The target was the probable glycine cleavage system H protein from Nitrososphaerota.

Target sequence: MSEIQFTKEHEWVLMKDNIALVGITDFAQKQLGDIVSVELPSVGNEFKQNDAMAIIDSIKASSDIYCPLDGKVVAINEELLQNPELINKSPFESGWIVKLEPSNISQLENLMTEEEYKKLIGED

Starting minibinder sequence: SDAAQEREIIRRYEQKVRITKQAVQRLIERTGEVEEAEEALAEVLAHLEERKERKLAQHRREAAERAARGGPPQ

In silico complex, binder last:
Amino acid sequence: MSEIQFTKEHEWVLMKDNIALVGITDFAQKQLGDIVSVELPSVGNEFKQNDAMAIIDSIKASSDIYCPLDGKVVAINEELLQNPELINKSPFESGWIVKLEPSNISQLENLMTEEEYKKLIGED
Amino acid sequence: SDAAQEREIIRRYEQKVRITKQAVQRLIERTGEVEEAEEALAEVLAHLEERKERKLAQHRREAAERAARGGPPQ
Repeated sequence: MSEIQFTKEHEWVLMKDNIALVGITDFAQKQLGDIVSVELPSVGNEFKQNDAMAIIDSIKASSDIYCPLDGKVVAINEELLQNPELINKSPFESGWIVKLEPSNISQLENLMTEEEYKKLIGED
Repeated sequence: SDAAQEREIIRRYEQKVRITKQAVQRLIERTGEVEEAEEALAEVLAHLEERKERKLAQHRREAAERAARGGPPQ
């Protein structure tokens, strides 16, 4: 298992077997508040790094979730369609959003380590 | 088919509306903040309606582009 990595937009990425598992961080879900709806991409959709790929609606705001790597969606978390609050309850585990097949693996070099991310959000 | 795909888009958004209402109802039960939660629900439903309309428009545009190219079977 690789180490978890992060974006400045509060997405996390975990690589396993050349597939990127993606969600939003605990910091992000706390800032959003109670999540009441999620709009997910379709399996087979292709995105560039930093494209908006999903939307989360909370009681406070609607927020775009950005694709962390160039790639193709190979799975979505369909549980979120019935239970969007899983993102609040379990952002790093049950609350994952998509699995991507990356098309440019070198982009991982630009993502943040956990230590860099903690510094970004003031939790160092 | 293109028509079946439109019905599926609509069905998915109707389901999102039902789920959103249930999630907001659970929030009301937890917090007691009825008026604030109902205002938030109205805003989320308006956003869902906008997204549904955009998705239908995109689907119709893509279907028209397929037909213009000598489109594949439905």

All structures and effects on binding described here came from computation rather than measurement.

## Variant 1: T20Y

The first substitution, T20Y, lay in helix 1 of the binder, where threonine rested against target V36 and hydrogen-bonded to its backbone. It was predicted to be strongly harmful. The variant could not be placed reliably on the target, probably because a position so close to the target strand had no room for an aromatic ring.

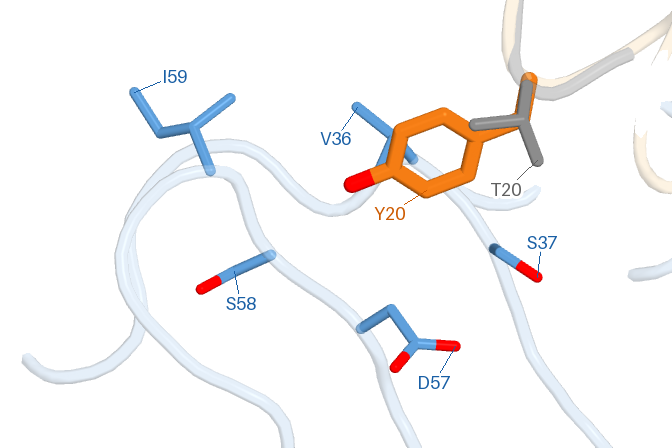
T20Y superimposed on the parent's pose, with the old side chain in gray, the new one in orange, and target V36, S37, D57, S58 and I59 in blue. Here and below, any dashes link polar atoms that lie close in one sampled model; the text follows the consensus of the predictions, so the two can differ.

## Variant 2: A23W

One helical turn further along, A23W replaced an alanine whose methyl group also touched target V36. This too was predicted to be very harmful, and no dependable binding mode emerged. Alanine lets a helix approach its partner closely, and the much larger indole may have held the surfaces apart.

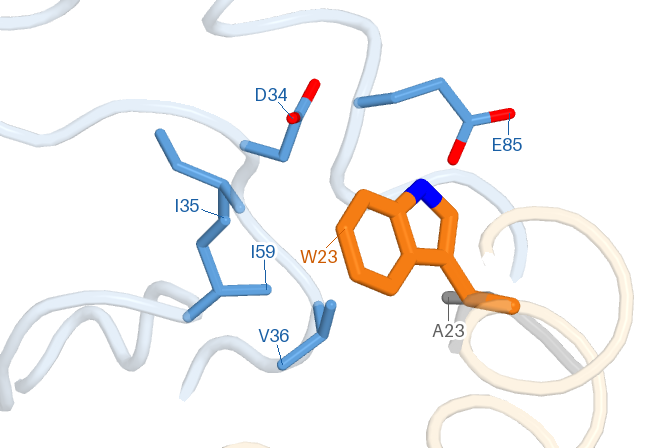
A23W overlaid on the parent's pose, beside target D34, I35, V36, I59 and E85.

## Variant 3: R30H and V44M

R30H altered a helix 1 arginine that formed a salt bridge with target D34, while V44M altered a helix 2 valine lying against target V36 and D57. Together they were predicted to do severe harm, leaving the binder's position uncertain. The shorter, mostly neutral histidine may have lost the charge pairing, or methionine may have crowded the target strands, but the effects could not be separated.

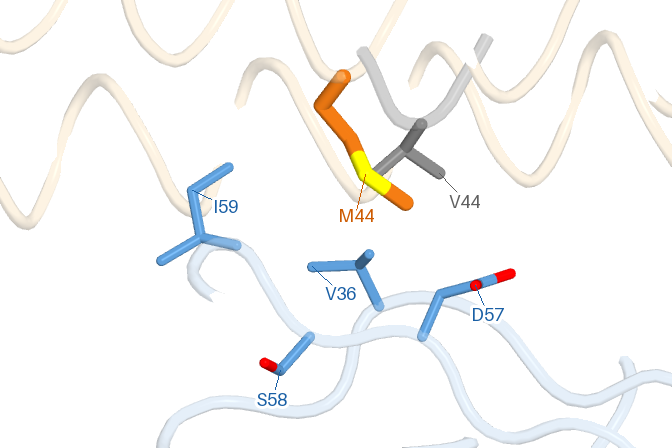
V44M with target V36, D57, S58 and I59.

## Variant 4: I19V and R51T

I19V shortened a helix 1 side chain that touched target Q82 and P84. It was paired with R51T in helix 2, where arginine lay against target E39 and I55, formed salt bridges with E39 and D57, and hydrogen-bonded to S62. The pair was predicted to be highly harmful and gave no trustworthy complex. Losing the arginine was the greater chemical change, although this variant alone could not assign the cause.

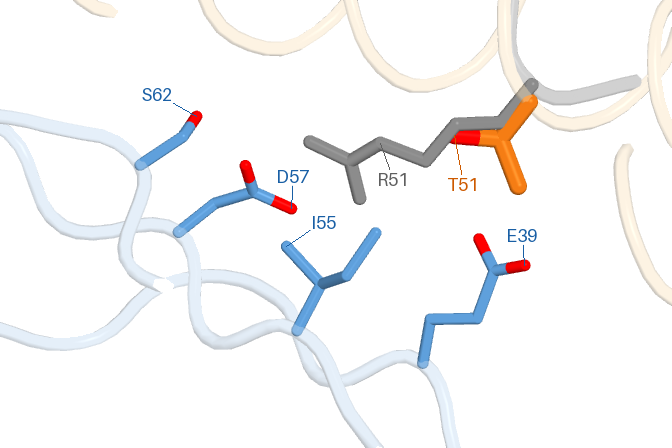
R51T placed on the parent's pose, with target E39, I55, D57 and S62.

## Variant 5: R51F

R51F changed only the binder arginine that bridged target E39 and D57. The prediction was one of substantial harm, with no well-defined bound arrangement. Phenylalanine could in principle have covered target I55, but it offered neither charge nor hydrogen bonds, suggesting that bulk was insufficient at this acidic patch.

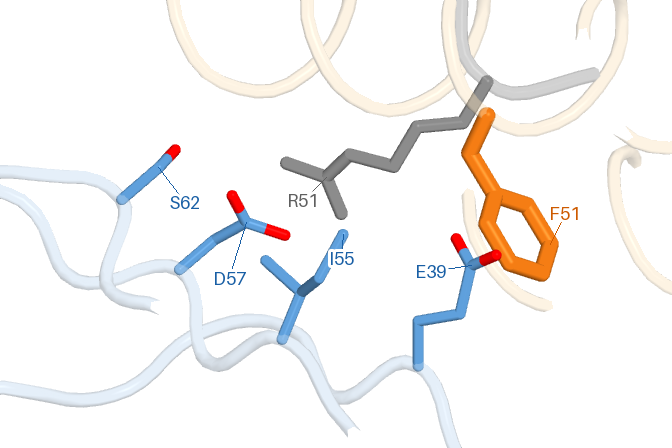
R51F superimposed on the parent's pose, near target E39, I55, D57 and S62.

## Variant 6: L27R and H47G

L27R replaced a helix 1 leucine that touched target loop residues D34 and I59, and H47G removed a helix 2 side chain hydrogen-bonded to target S62. This combination was predicted to be very harmful, and its contacts could not be established. Glycine cannot make that side-chain bond and tends to destabilize helices, while arginine may have fitted poorly beside the hydrophobic I59. Either could have contributed.

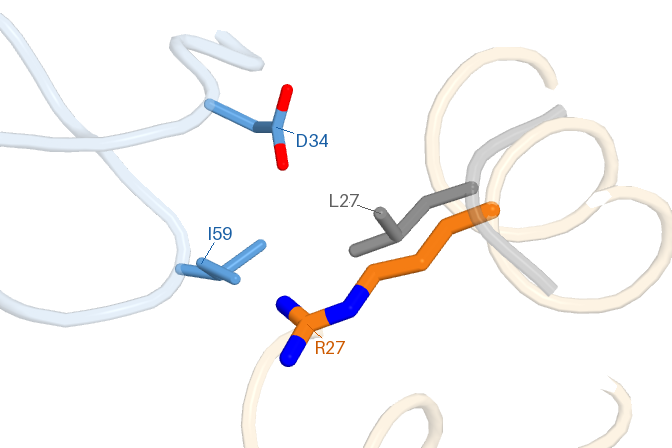
L27R overlaid on the parent's pose, next to target D34 and I59.

## Variant 7: R30T and R51K

R30T and R51K exchanged the binder arginines that paired with target D34 and with target E39 and D57, respectively. Severe harm was predicted, and the binder had no reliable placement. Threonine gave up the charge at position 30. Lysine kept it at position 51 but lacked the broad guanidinium group that can engage several partners at once. Since both changed together, the adequacy of lysine alone remained unknown.

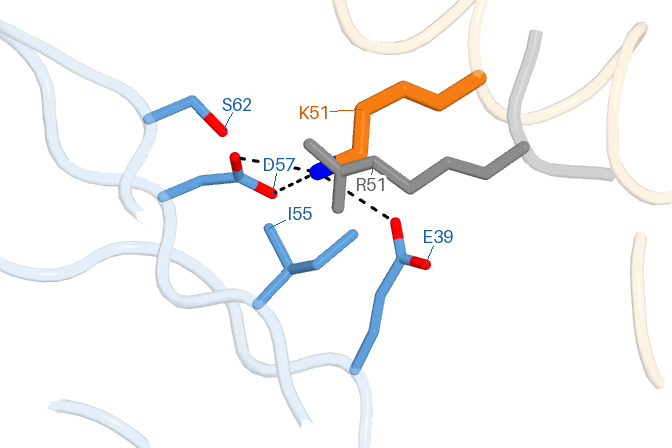
R51K with target E39, I55, D57 and S62.

## Variant 8: R51E

R51E reversed the charge of the binder residue facing target E39 and D57. It was predicted to be strongly harmful and yielded no credible bound structure. A carboxylate among these acidic side chains would be expected to turn attraction into repulsion, in addition to forfeiting the arginine's salt bridges.

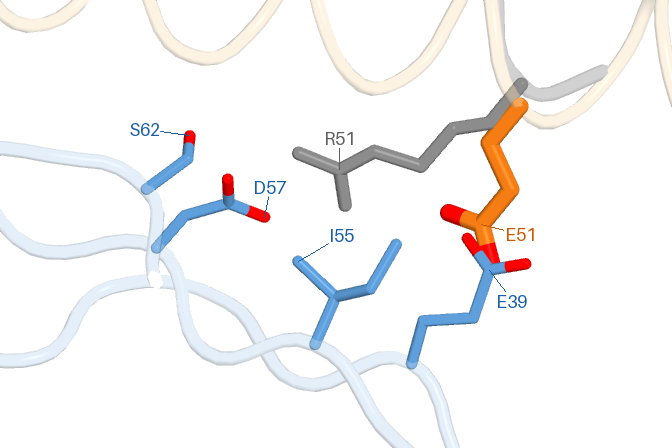
R51E set on the parent's pose, facing target E39, I55, D57 and S62.

## Variant 9: R51A

R51A cut the same arginine, which reached target E39, I55, D57 and S62, back to a methyl group. The predicted harm was again large, and the interface was left unresolved. Because alanine suits a helix and adds neither bulk nor repulsion, the likeliest cause was simply the loss of the arginine's interactions.

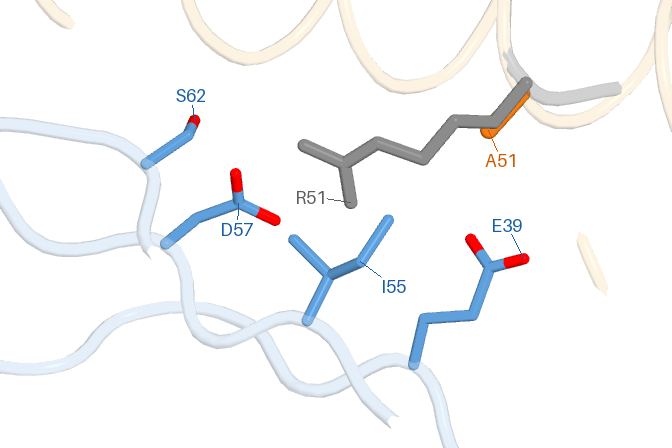
R51A overlaid on the parent's pose, opposite target E39, I55, D57 and S62.

## Variant 10: R51T

R51T was next made alone, replacing the partner of target E39 and D57 while leaving binder I19 intact. Even by itself it was predicted to be highly harmful, with no dependable pose. Threonine was presumably too short, as well as uncharged, to stand in for arginine. This substitution was therefore enough to account for variant 4, and the effect of I19V remained unknown.

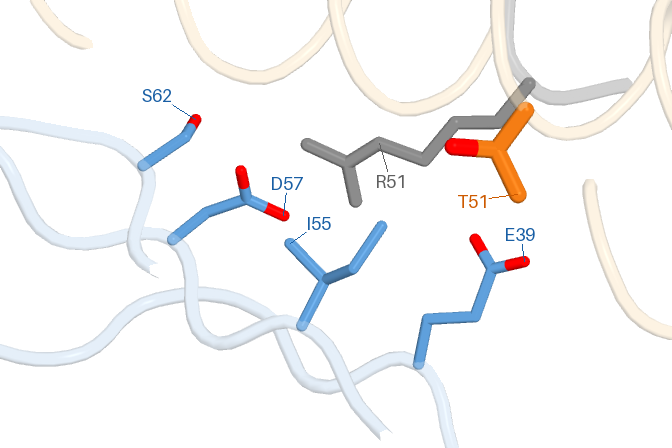
R51T superimposed on the parent's pose, with target E39, I55, D57 and S62.

## Variant 11: T20S

T20S removed a methyl group from the helix 1 threonine that touched target V36 and bonded to its backbone. The change was predicted to be harmless but brought no clear gain, so the parent sequence kept threonine. Serine retained the backbone hydrogen bond while losing the packing against V36. Taken with T20Y, this suggested that a small hydroxyl-bearing side chain mattered more than the methyl contact.

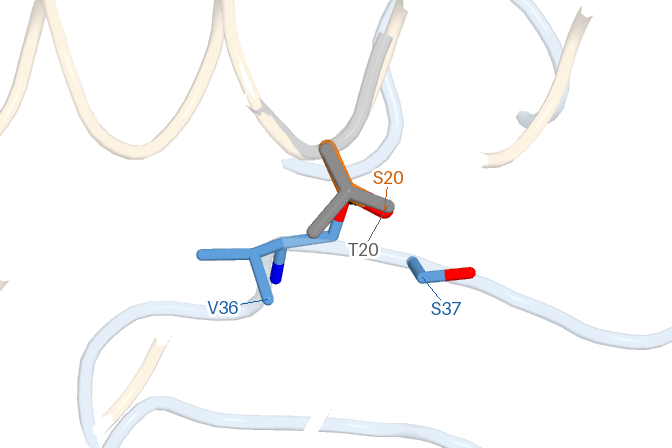
T20S beside target V36 and S37.

## Variant 12: R51I

R51I put a branched hydrophobic residue in place of the binder arginine that lay across target I55 and bonded to E39, D57 and S62. It was predicted to be very harmful, and no convincing complex was obtained. As with the other single replacements here, the probable cause was the absence of a long, positively charged side chain. The starting design was still the parent sequence.

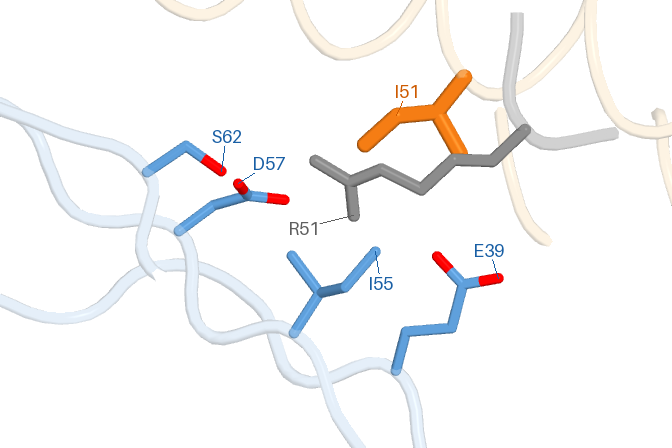
R51I with target E39, I55, D57 and S62.

## Variant 13: A37L

A37L enlarged an alanine in binder helix 2 that made no consistent contact with the target. This substitution was predicted to be strongly helpful, and the variant became the parent sequence. The new leucine reached target I59, while binder L27 lost its own contact with that residue. Leucine probably spanned a gap that alanine could not, burying hydrophobic surface on the target loop while remaining well suited to a helix.

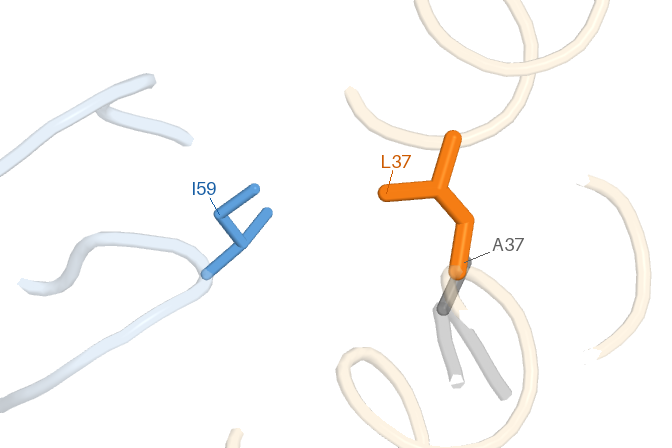
A37L next to target I59.

## Variant 14: L27N

With L37 in place, L27N replaced a binder leucine that now touched only target D34. It was predicted to be helpful and was carried into the parent sequence. Asparagine hydrogen-bonded to D34 and lay against target I59, so its amide may have been a better partner for the aspartate.

Other helix 1 contacts also changed and may have contributed. Binder K16 gained a hydrogen bond to target S37, I19 moved from target Q82 to V36, V24 moved from target V36 to I59, and A23 lost contact with V36.

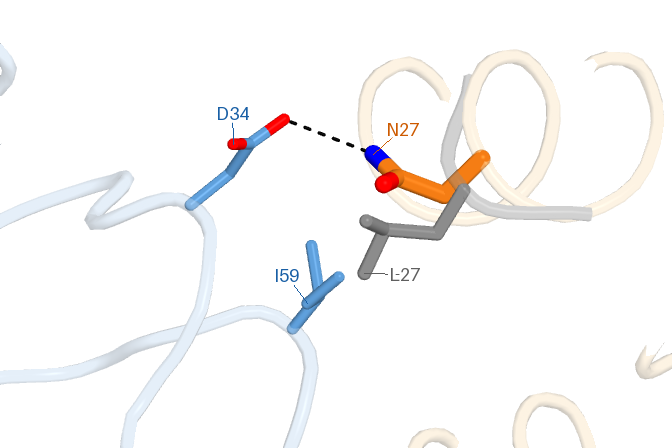
L27N with target D34 and I59, the previous binder superimposed on the new pose.

## Variant 15: L48K

L48K introduced a positive charge into helix 2 at a leucine that only grazed target D57. Considerable harm was predicted, and the substitution was not kept. The binder could no longer be positioned with confidence, although lysine might have seemed a natural partner for aspartate. The leucine's marginal contact did not explain so large an effect.

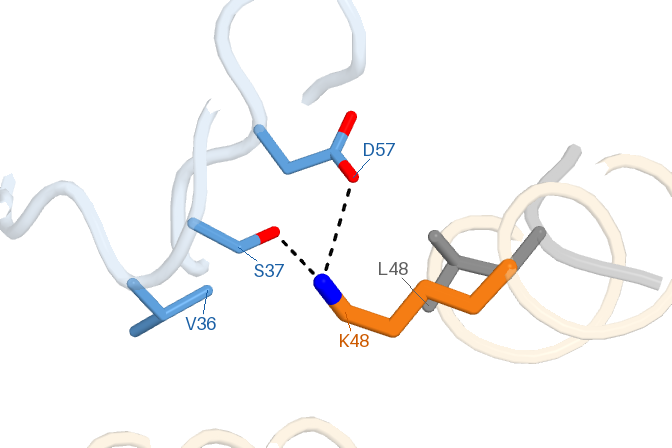
L48K near target V36, S37 and D57.

## Variant 16: I19Y

I19Y was made in the parent sequence carrying N27 and L37, where the helix 1 isoleucine rested on target V36. It was predicted to be strongly harmful, and the parent sequence was unchanged. Tyrosine made only a glancing contact with V36. In this setting the ring apparently gave up the isoleucine's packing without finding another surface to cover.

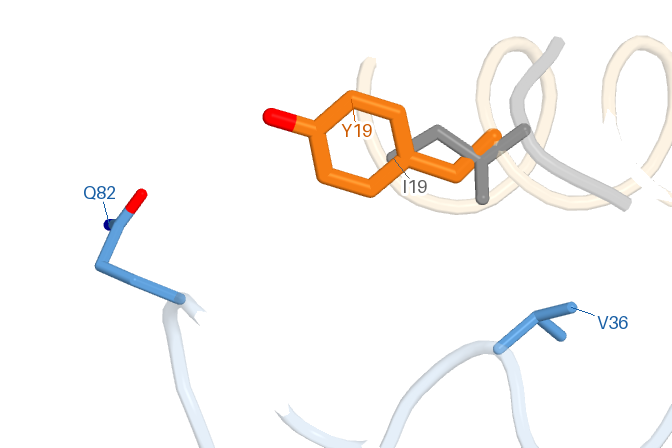
I19Y with target V36 and Q82.

## Variant 17: I19Y and N27L

I19Y was then combined with N27L. In the parent sequence, I19 touched target V36, and N27 hydrogen-bonded to target D34 and touched I59. The pair was predicted to be helpful, and both substitutions entered the parent sequence.

The binder shifted on the target. Its Y19 now lay against target L81 and Q82 and hydrogen-bonded to Q82, while the restored L27 touched D34 and I59. Binder T20 gained packing and a hydrogen bond with target S37, and A23 regained target V36. In exchange, the hydrogen bonds from binder Y13 to target E39 and from binder K16 to target S37 were lost, as was the contact between binder V24 and target I59.

Tyrosine was thus unfavorable alongside N27 but favorable alongside L27. A plausible reading was that leucine permitted a pose in which the ring could reach the target's helical residues, making the two positions interdependent.

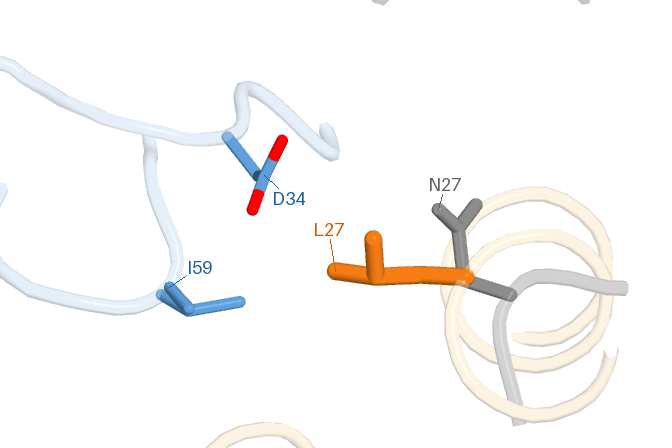
N27L with target D34 and I59, the previous binder overlaid on the new pose.

## Variant 18: A23I and L27Y

A23I and L27Y enlarged side chains on adjacent turns of helix 1, where alanine touched target V36 and P84 and leucine touched target D34 and I59. The combination was predicted to be harmful and was not carried forward.

Binder I23 kept the alanine's contacts and added target Q82. Y27 still touched D34, exchanged I59 for V36, and hydrogen-bonded to the backbone of target I35, while binder H47 gained a hydrogen bond to target S62. However, binder Y19 lost its hydrogen bond to Q82, and T20 lost its bond and packing with target S37. The added bulk may have displaced interactions worth more than those it created, although neither substitution could be singled out.

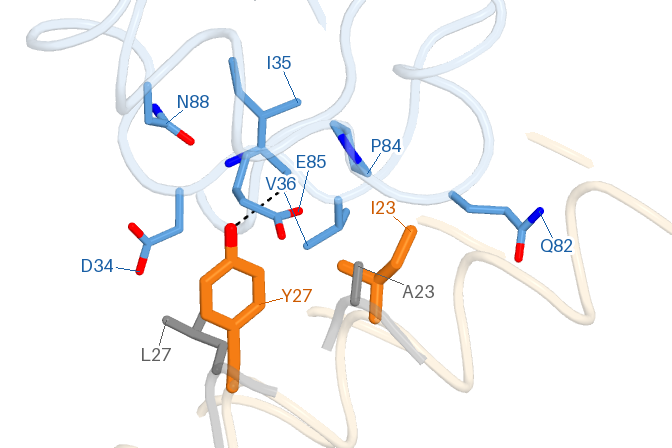
A23I and L27Y among target D34, I35, V36, Q82, P84, E85 and N88.

## Variant 19: R12V

R12V replaced a helix 1 arginine that had no persistent contact with the target. It was predicted to be harmless, though without clear benefit, and the parent sequence retained arginine. Valine likewise made no lasting contact. Binder Y13 regained its hydrogen bond to target E39 while K16 lost a salt bridge to the same glutamate. The neutral result was consistent with a position outside the interface proper.

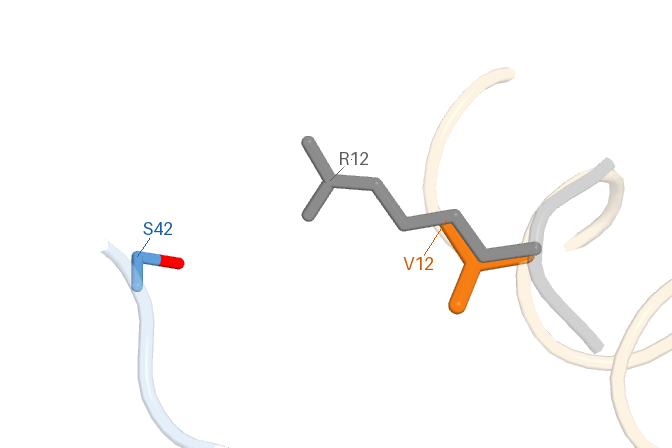
R12V with target S42.

## The final design and the target's preferences

The best design overall was variant 17, which differed from the start by I19Y and A37L. It was predicted to bind far better, with a confidently modelled interface.

Final minibinder sequence: SDAAQEREIIRRYEQKVRYTKQAVQRLIERTGEVEELEEALAEVLAHLEERKERKLAQHRREAAERAARGGPPQ

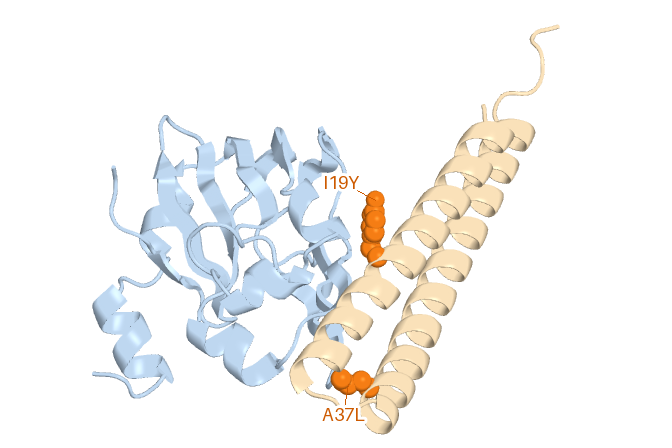
The final complex, with the target in pale blue, the binder in pale orange, and the I19Y and A37L side chains as orange spheres.

The predictions favored compact binder side chains over target V36, supplied by T20, A23, V24 and V44. Serine was tolerated at position 20, whereas large aromatic residues at 20 or 23 were strongly disfavored. Target I59 was better served by leucine than by alanine at binder position 37, alongside L27 and A40. Tyrosine at position 19 engaged target L81 and Q82 when position 27 held leucine, but was best avoided when it held asparagine.

Around this packing, the predictions favored positive charges opposite the target's acidic residues. The clearest case was binder R51, which bridged target E39 and D57 and for which no tested replacement was tolerated. In the final model, binder R30 also paired with target D34, R26 with target E85, and K16 and K55 with target E39, although none was tested alone. Added charge was not favored everywhere, as lysine at position 48 showed. Overall, the predictions favored keeping arginine at 51, avoiding extra bulk over the target's central strand, and extending a hydrophobic side chain toward its I59 loop.